The target is the divalent cation tolerance protein CutA from Alphaproteobacteria.

Target sequence: MSEIALVYVLFGDRASAETIARDMVEERLAACANLLGEGQSIYPWEGRVETASEVPVLFKTAPARRDALMAALAQRHGYDLPAILSWPVSTTPDYATWVMKEAAG

Starting antibody Fv, with heavy (HC) and light (LC) chains each numbered sequentially: VH: QVQLLESGAVLARPGTSVKISCKASGFDFTTRLLHWVKQRPGQGLEWIGGNISYPKTFMYDPKFQGRVTITADTSTSTVFMELSSLRSEDTAVYYCARERALSFGYWGQGTLVTVSS VL: DIQMTQSPSSLSASVGDRVTITCKASQDLSNVVSWYQQKPEKAPKSLIYYADILADGVPSRFSGSGSGTDYTLTISSLQPEDFATYYCLQLYNKIATFGGGTKVEIK

All structures and outcomes here came from computational prediction, and none was measured in an assay.

## HC L102I + LC Y92N

HC L102 lay against the target's A68, A71 and A72, while LC Y92 grazed its Q75. The variant was predicted to bind about as tightly as the starting baseline, which stayed. I102 contacted A72 and Q75, N92 made no lasting contact, and HC R100 gained a hydrogen bond to the target's E26 backbone. These shifts may have offset one another.

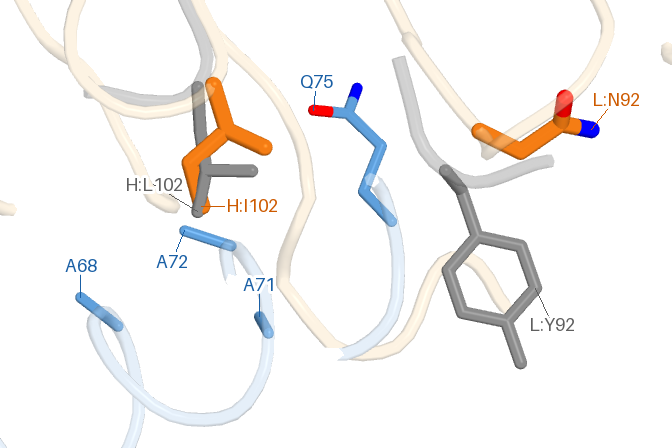
HC L102I + LC Y92N near target A68, A71, A72 and Q75, with old side chains gray, new ones orange and target residues blue. In every panel, a dashed line is a polar contact in that particular model; the text goes by what most predictions agree on, which may be fewer bonds.

## HC D28S + A101L

HC D28 sat near the target's like-charged E26. HC A101, in CDR-H3, touched target L29 and hydrogen-bonded through its backbone to E27. This pair was a predicted winner and became the baseline.

S28 had no stable contact. L101 kept the backbone bond and nestled against E27, L29 and G105, while LC Y49 stopped leaning on G105 and hydrogen-bonded to target R65. Less repulsion, fuller packing or both could explain the gain.

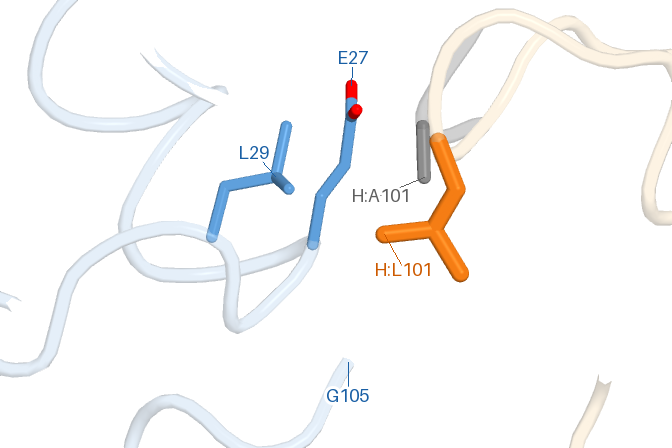
HC A101L beside target E27, L29 and G105.

## HC L33I

HC L33, in CDR-H1, rested on the target's R76. With isoleucine there, binding was probably looser in the model, so leucine stayed. I33 only brushed target D23, E27 and R76, although HC Y54 gained a backbone bond to R76. Isoleucine branches closer to the backbone, and that shape likely fitted the arginine less well.

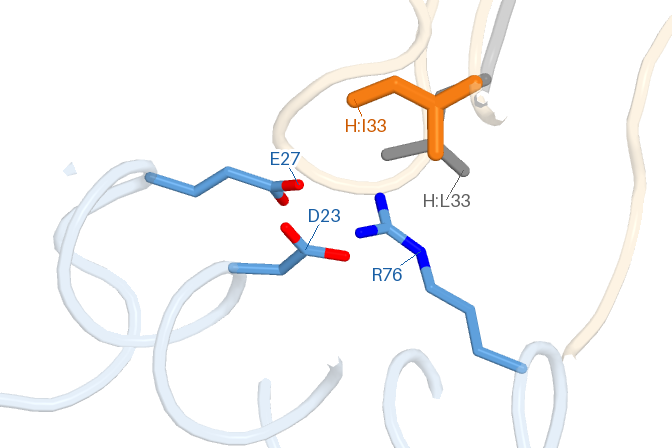
HC L33I near target D23, E27 and R76.

## LC L91G

LC L91 hydrogen-bonded through its backbone to the target's Q75. Predicted binding moved in neither direction, and the baseline stood. Glycine made the same bond, suggesting that the leucine side chain added little.

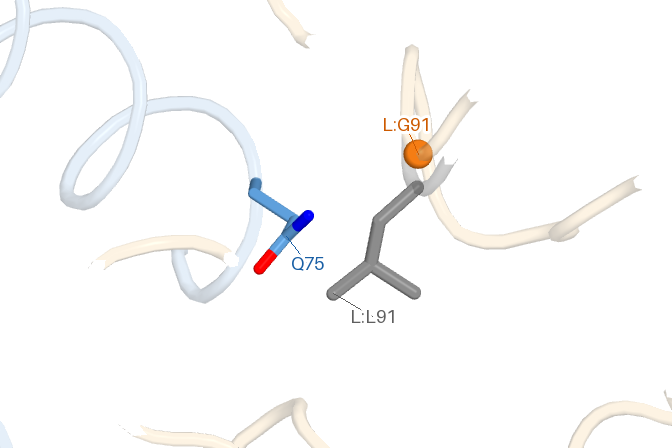
LC L91G beside target Q75.

## LC Y92K

LC Y92, in CDR-L3, had only glancing contact with the target's Q75. With lysine, the complex was expected to form about as readily, and the change was not kept. K92 also just skimmed Q75, so this position probably lay too far out to matter much.

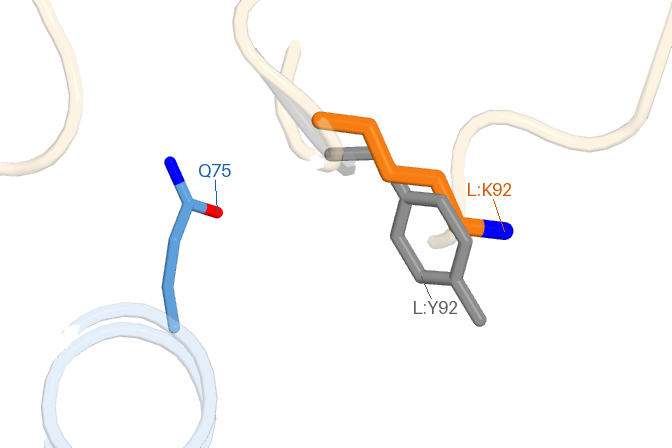
LC Y92K near target Q75.

## HC R32H + L101Y

HC R32 formed a salt bridge with the target's D23, and HC L101 fitted against its E27, L29 and G105. The variant came out far behind the baseline in the prediction and was dropped.

The model could not place it reliably, leaving no contacts to interpret. Histidine is shorter than arginine and mostly uncharged, and tyrosine may have crowded the leucine's site. Either could have been responsible.

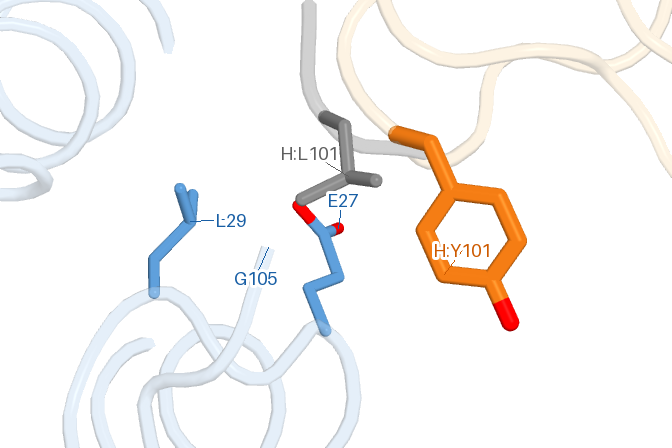
HC L101Y with target E27, L29 and G105.

## HC L33G + L101P

HC L33 leaned on target R76, while HC L101 supplied packing and a backbone bond to target E27. Together, the changes were predicted to bind much less tightly than the baseline and were discarded.

G33 had no persistent contact. P101 touched target M24, E27 and L29 but lost the bond, consistent with proline's lack of a backbone NH. HC R100 gained a salt bridge to E27, while HC Y54 left target A15 and T19. The damage could not be assigned to one change.

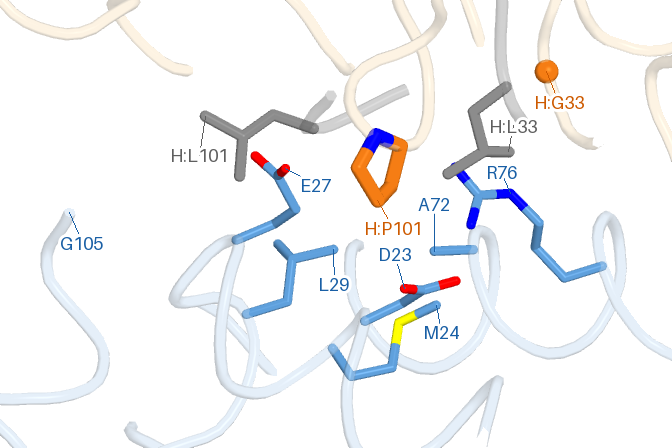
HC L33G + L101P among target M24, E27, L29, R76 and G105.

## LC Y49T

LC Y49, a framework residue, hydrogen-bonded to the target's R65. Threonine was a loser for predicted binding, so tyrosine remained. T49 held no steady contact. Although threonine also carries a hydroxyl, it was probably too short to reach R65.

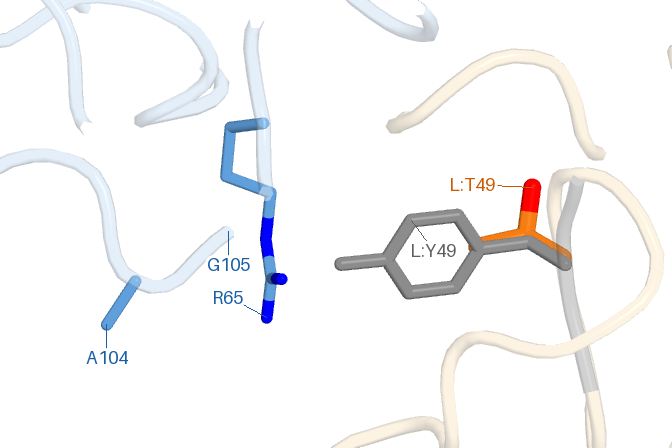
LC Y49T with target R65, A104 and G105.

## HC Y54P

HC Y54, in CDR-H2, covered the target's A15, S16 and T19. The proline variant was probably indistinguishable from the baseline in modelled binding and was not adopted.

P54 scarcely reached T19, and HC R100 no longer sat near the target's like-charged R28. That relief may have offset the lost packing, or the ring may simply have contributed little.

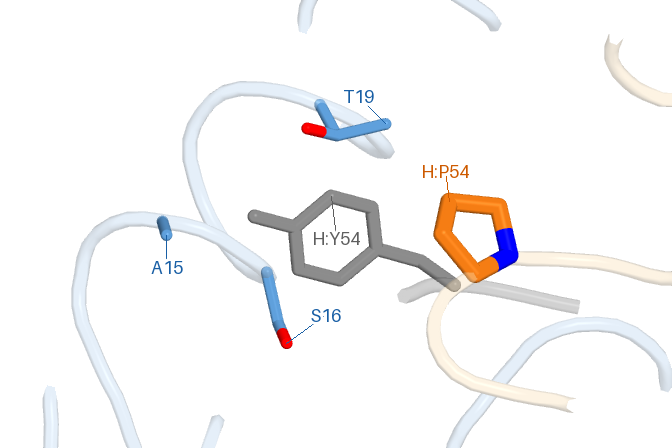
HC Y54P near target A15, S16 and T19.

## HC R32I + LC Y50D

HC R32 paired with target D23, and LC Y50 lay across target D67, A68 and A71. Predicted binding went sharply downward, and the baseline held.

No trustworthy pose emerged. Isoleucine cannot form a salt bridge, and aspartate would replace a broad ring with a negative charge near D67. Both were plausible causes, and this variant did not separate them.

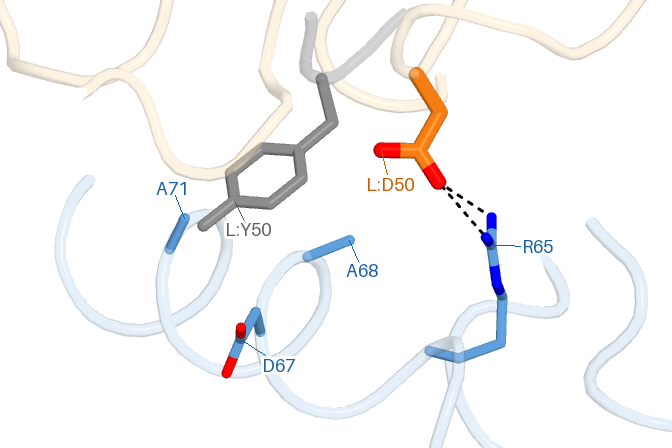
LC Y50D with target R65, D67, A68 and A71.

## LC I53F

LC I53, in CDR-L2, pressed against the target's R65. With phenylalanine, the complex was predicted to form more readily, and this variant became the baseline.

F53 touched the same residue, so the contacts alone did not explain the gain. An aromatic face can cover more of an arginine and attract its positive charge, which may have helped.

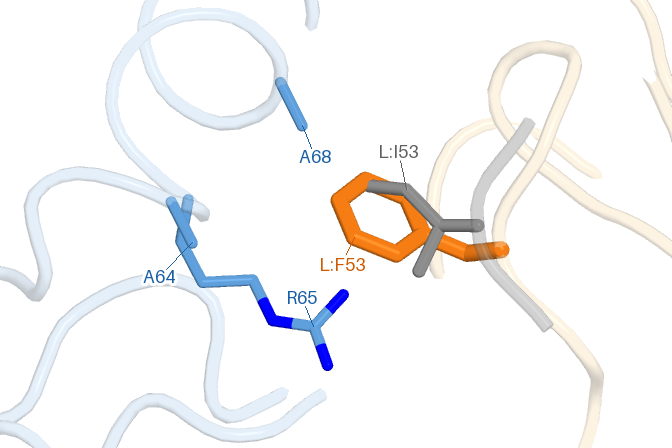
LC I53F beside target A64, R65 and A68.

## HC E99I

HC E99, in CDR-H3, hydrogen-bonded to target Q75 and formed a salt bridge with R76. The isoleucine variant came out ahead in predicted binding and was carried forward as the baseline.

I99 only grazed R76. However, HC I52 now contacted Q75, and HC Y54 made backbone-to-backbone bonds with target R76 and G78 while leaving A15. Glutamate's interactions may not have repaid the cost of stripping away its water, and replacing it perhaps let CDR-H2 settle closer.

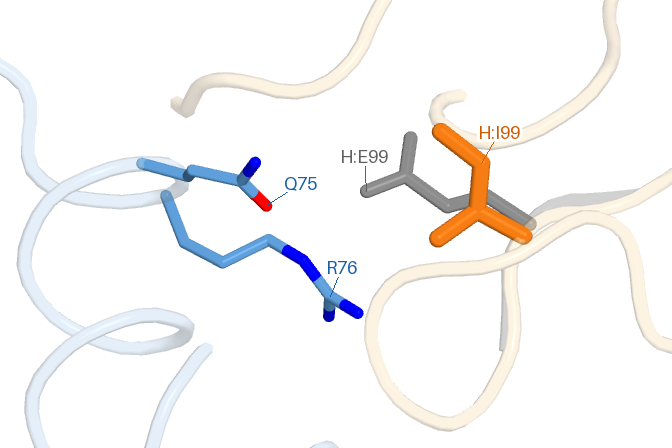
HC E99I near target Q75 and R76.

## HC I99Q + LC Y50I

HC I99 lightly touched target R76, and LC Y50 rested on target D67 and A68. This variant was predicted to bind far less tightly than the baseline and was set aside.

Q99 restored a hydrogen bond to Q75, while I50 touched only A68. HC I52 shifted from Q75 to R76, and HC Y54 lost target I20 and its backbone bond to R76. New links from HC T31 to R76 and HC R32 to target E26 evidently did not compensate. The polar glutamine, the missing ring or both may have unsettled the fit.

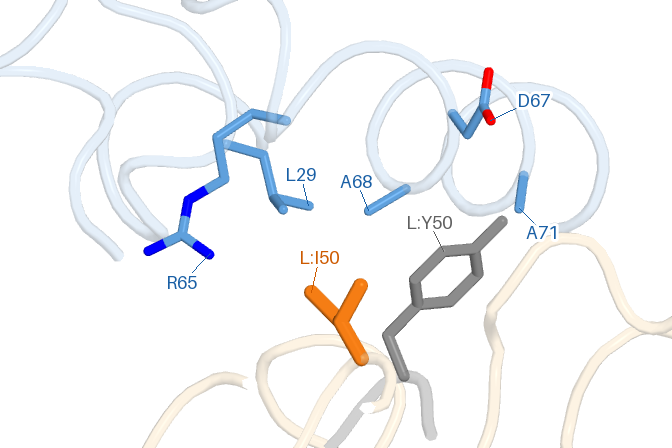
LC Y50I with target R65, D67, A68 and A71.

## HC Y54L

HC Y54 contacted target S16, T19 and I20, with backbone bonds to R76 and G78. Leucine was neutral for predicted binding, leaving the baseline in place.

L54 kept those bonds and the contacts with S16 and I20, and LC Y50 picked up target A71. Together with the earlier proline result, this suggested that position 54 did not need an aromatic ring.

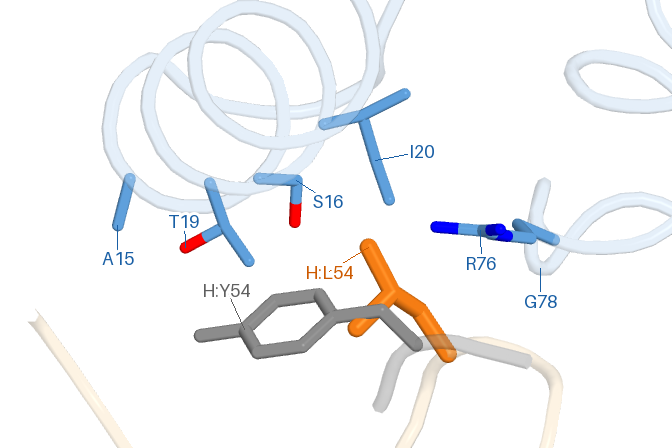
HC Y54L among target S16, T19, I20, R76 and G78.

## HC L33P

HC L33 still sat against the target's R76. The proline variant was probably looser than the baseline according to the model, and it was not retained. P33 made no lasting contact. Like isoleucine and glycine, proline apparently could not reproduce leucine's reach toward R76.

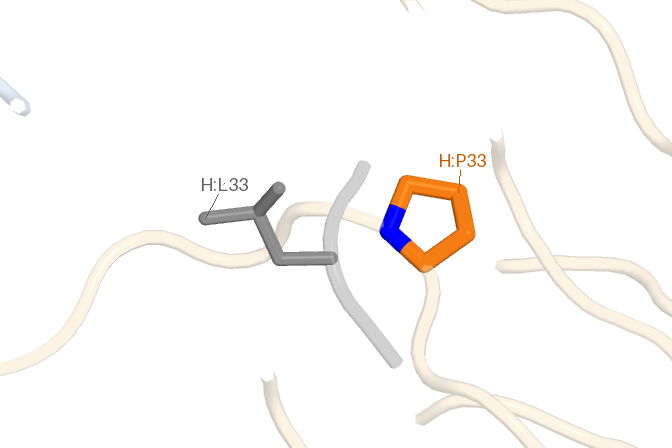
HC L33P, with the old binder laid onto the new pose and no target residue close enough to draw.

## HC R32K + LC F53Y

HC R32 touched target T19 and formed its salt bridge with D23, while LC F53 lay on target R65. The predicted direction for binding was downward, so the baseline stayed.

K32 kept T19 but lost the salt bridge despite its positive charge. Y53 stayed on R65 and hydrogen-bonded to the target's A64 backbone, and HC Y54 regained target A15, but LC Y49 lost its bond to R65. Either lost interaction could have accounted for the decline.

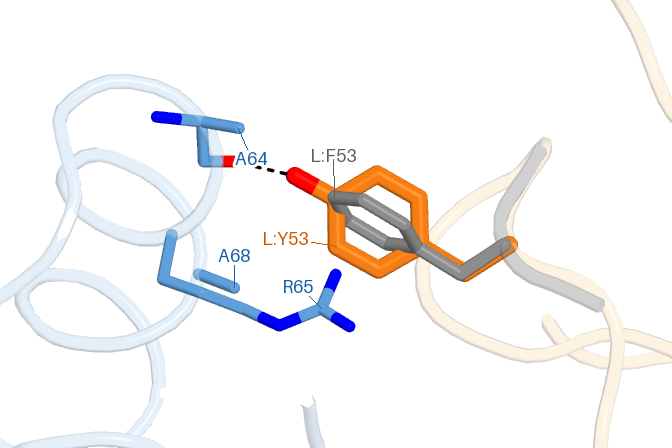
LC F53Y beside target A64, R65 and A68.

## The final design and the target's preferences

The best design carried HC D28S + E99I + A101L and LC I53F. It was predicted to bind far better than the start, with a confidently modelled interface.

Final sequence: VH: QVQLLESGAVLARPGTSVKISCKASGFSFTTRLLHWVKQRPGQGLEWIGGNISYPKTFMYDPKFQGRVTITADTSTSTVFMELSSLRSEDTAVYYCARIRLLSFGYWGQGTLVTVSS VL: DIQMTQSPSSLSASVGDRVTITCKASQDLSNVVSWYQQKPEKAPKSLIYYADFLADGVPSRFSGSGSGTDYTLTISSLQPEDFATYYCLQLYNKIATFGGGTKVEIK

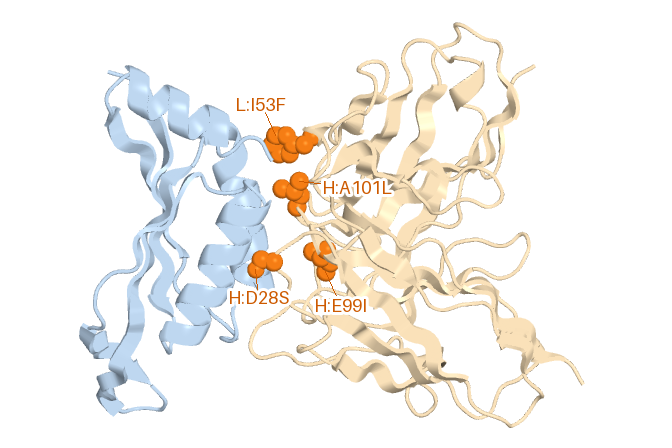
The whole final complex, with the target pale blue, the binder pale orange and side chains that differ from the start as orange spheres.

The predictions favored nonpolar and aromatic side chains against this largely helical surface, supported by a few polar links. The clearest evidence came from single changes: leucine at HC 33 against target R76, isoleucine over glutamate at nearby HC 99, and, around target R65, tyrosine at LC 49 and phenylalanine at LC 53.

Paired changes gave less certain support to arginine at HC 32 facing target D23, an uncharged HC 28 near E26, and tyrosine at LC 50 over D67 and A68. They also favored leucine at HC 101, with its backbone free to bond to target E27. HC L102 covered the target's A68, A71 and A72, while HC 54, LC 91 and LC 92 tolerated quite different side chains.

The predictions argued against isoleucine or proline at HC 33 and against shortening LC 49. More tentatively, they disfavored replacing HC R32 or LC Y50, or putting proline or tyrosine at HC 101. A salt bridge or hydrogen bond was no guarantee of better predicted binding, since the design improved when HC 99 gave up both.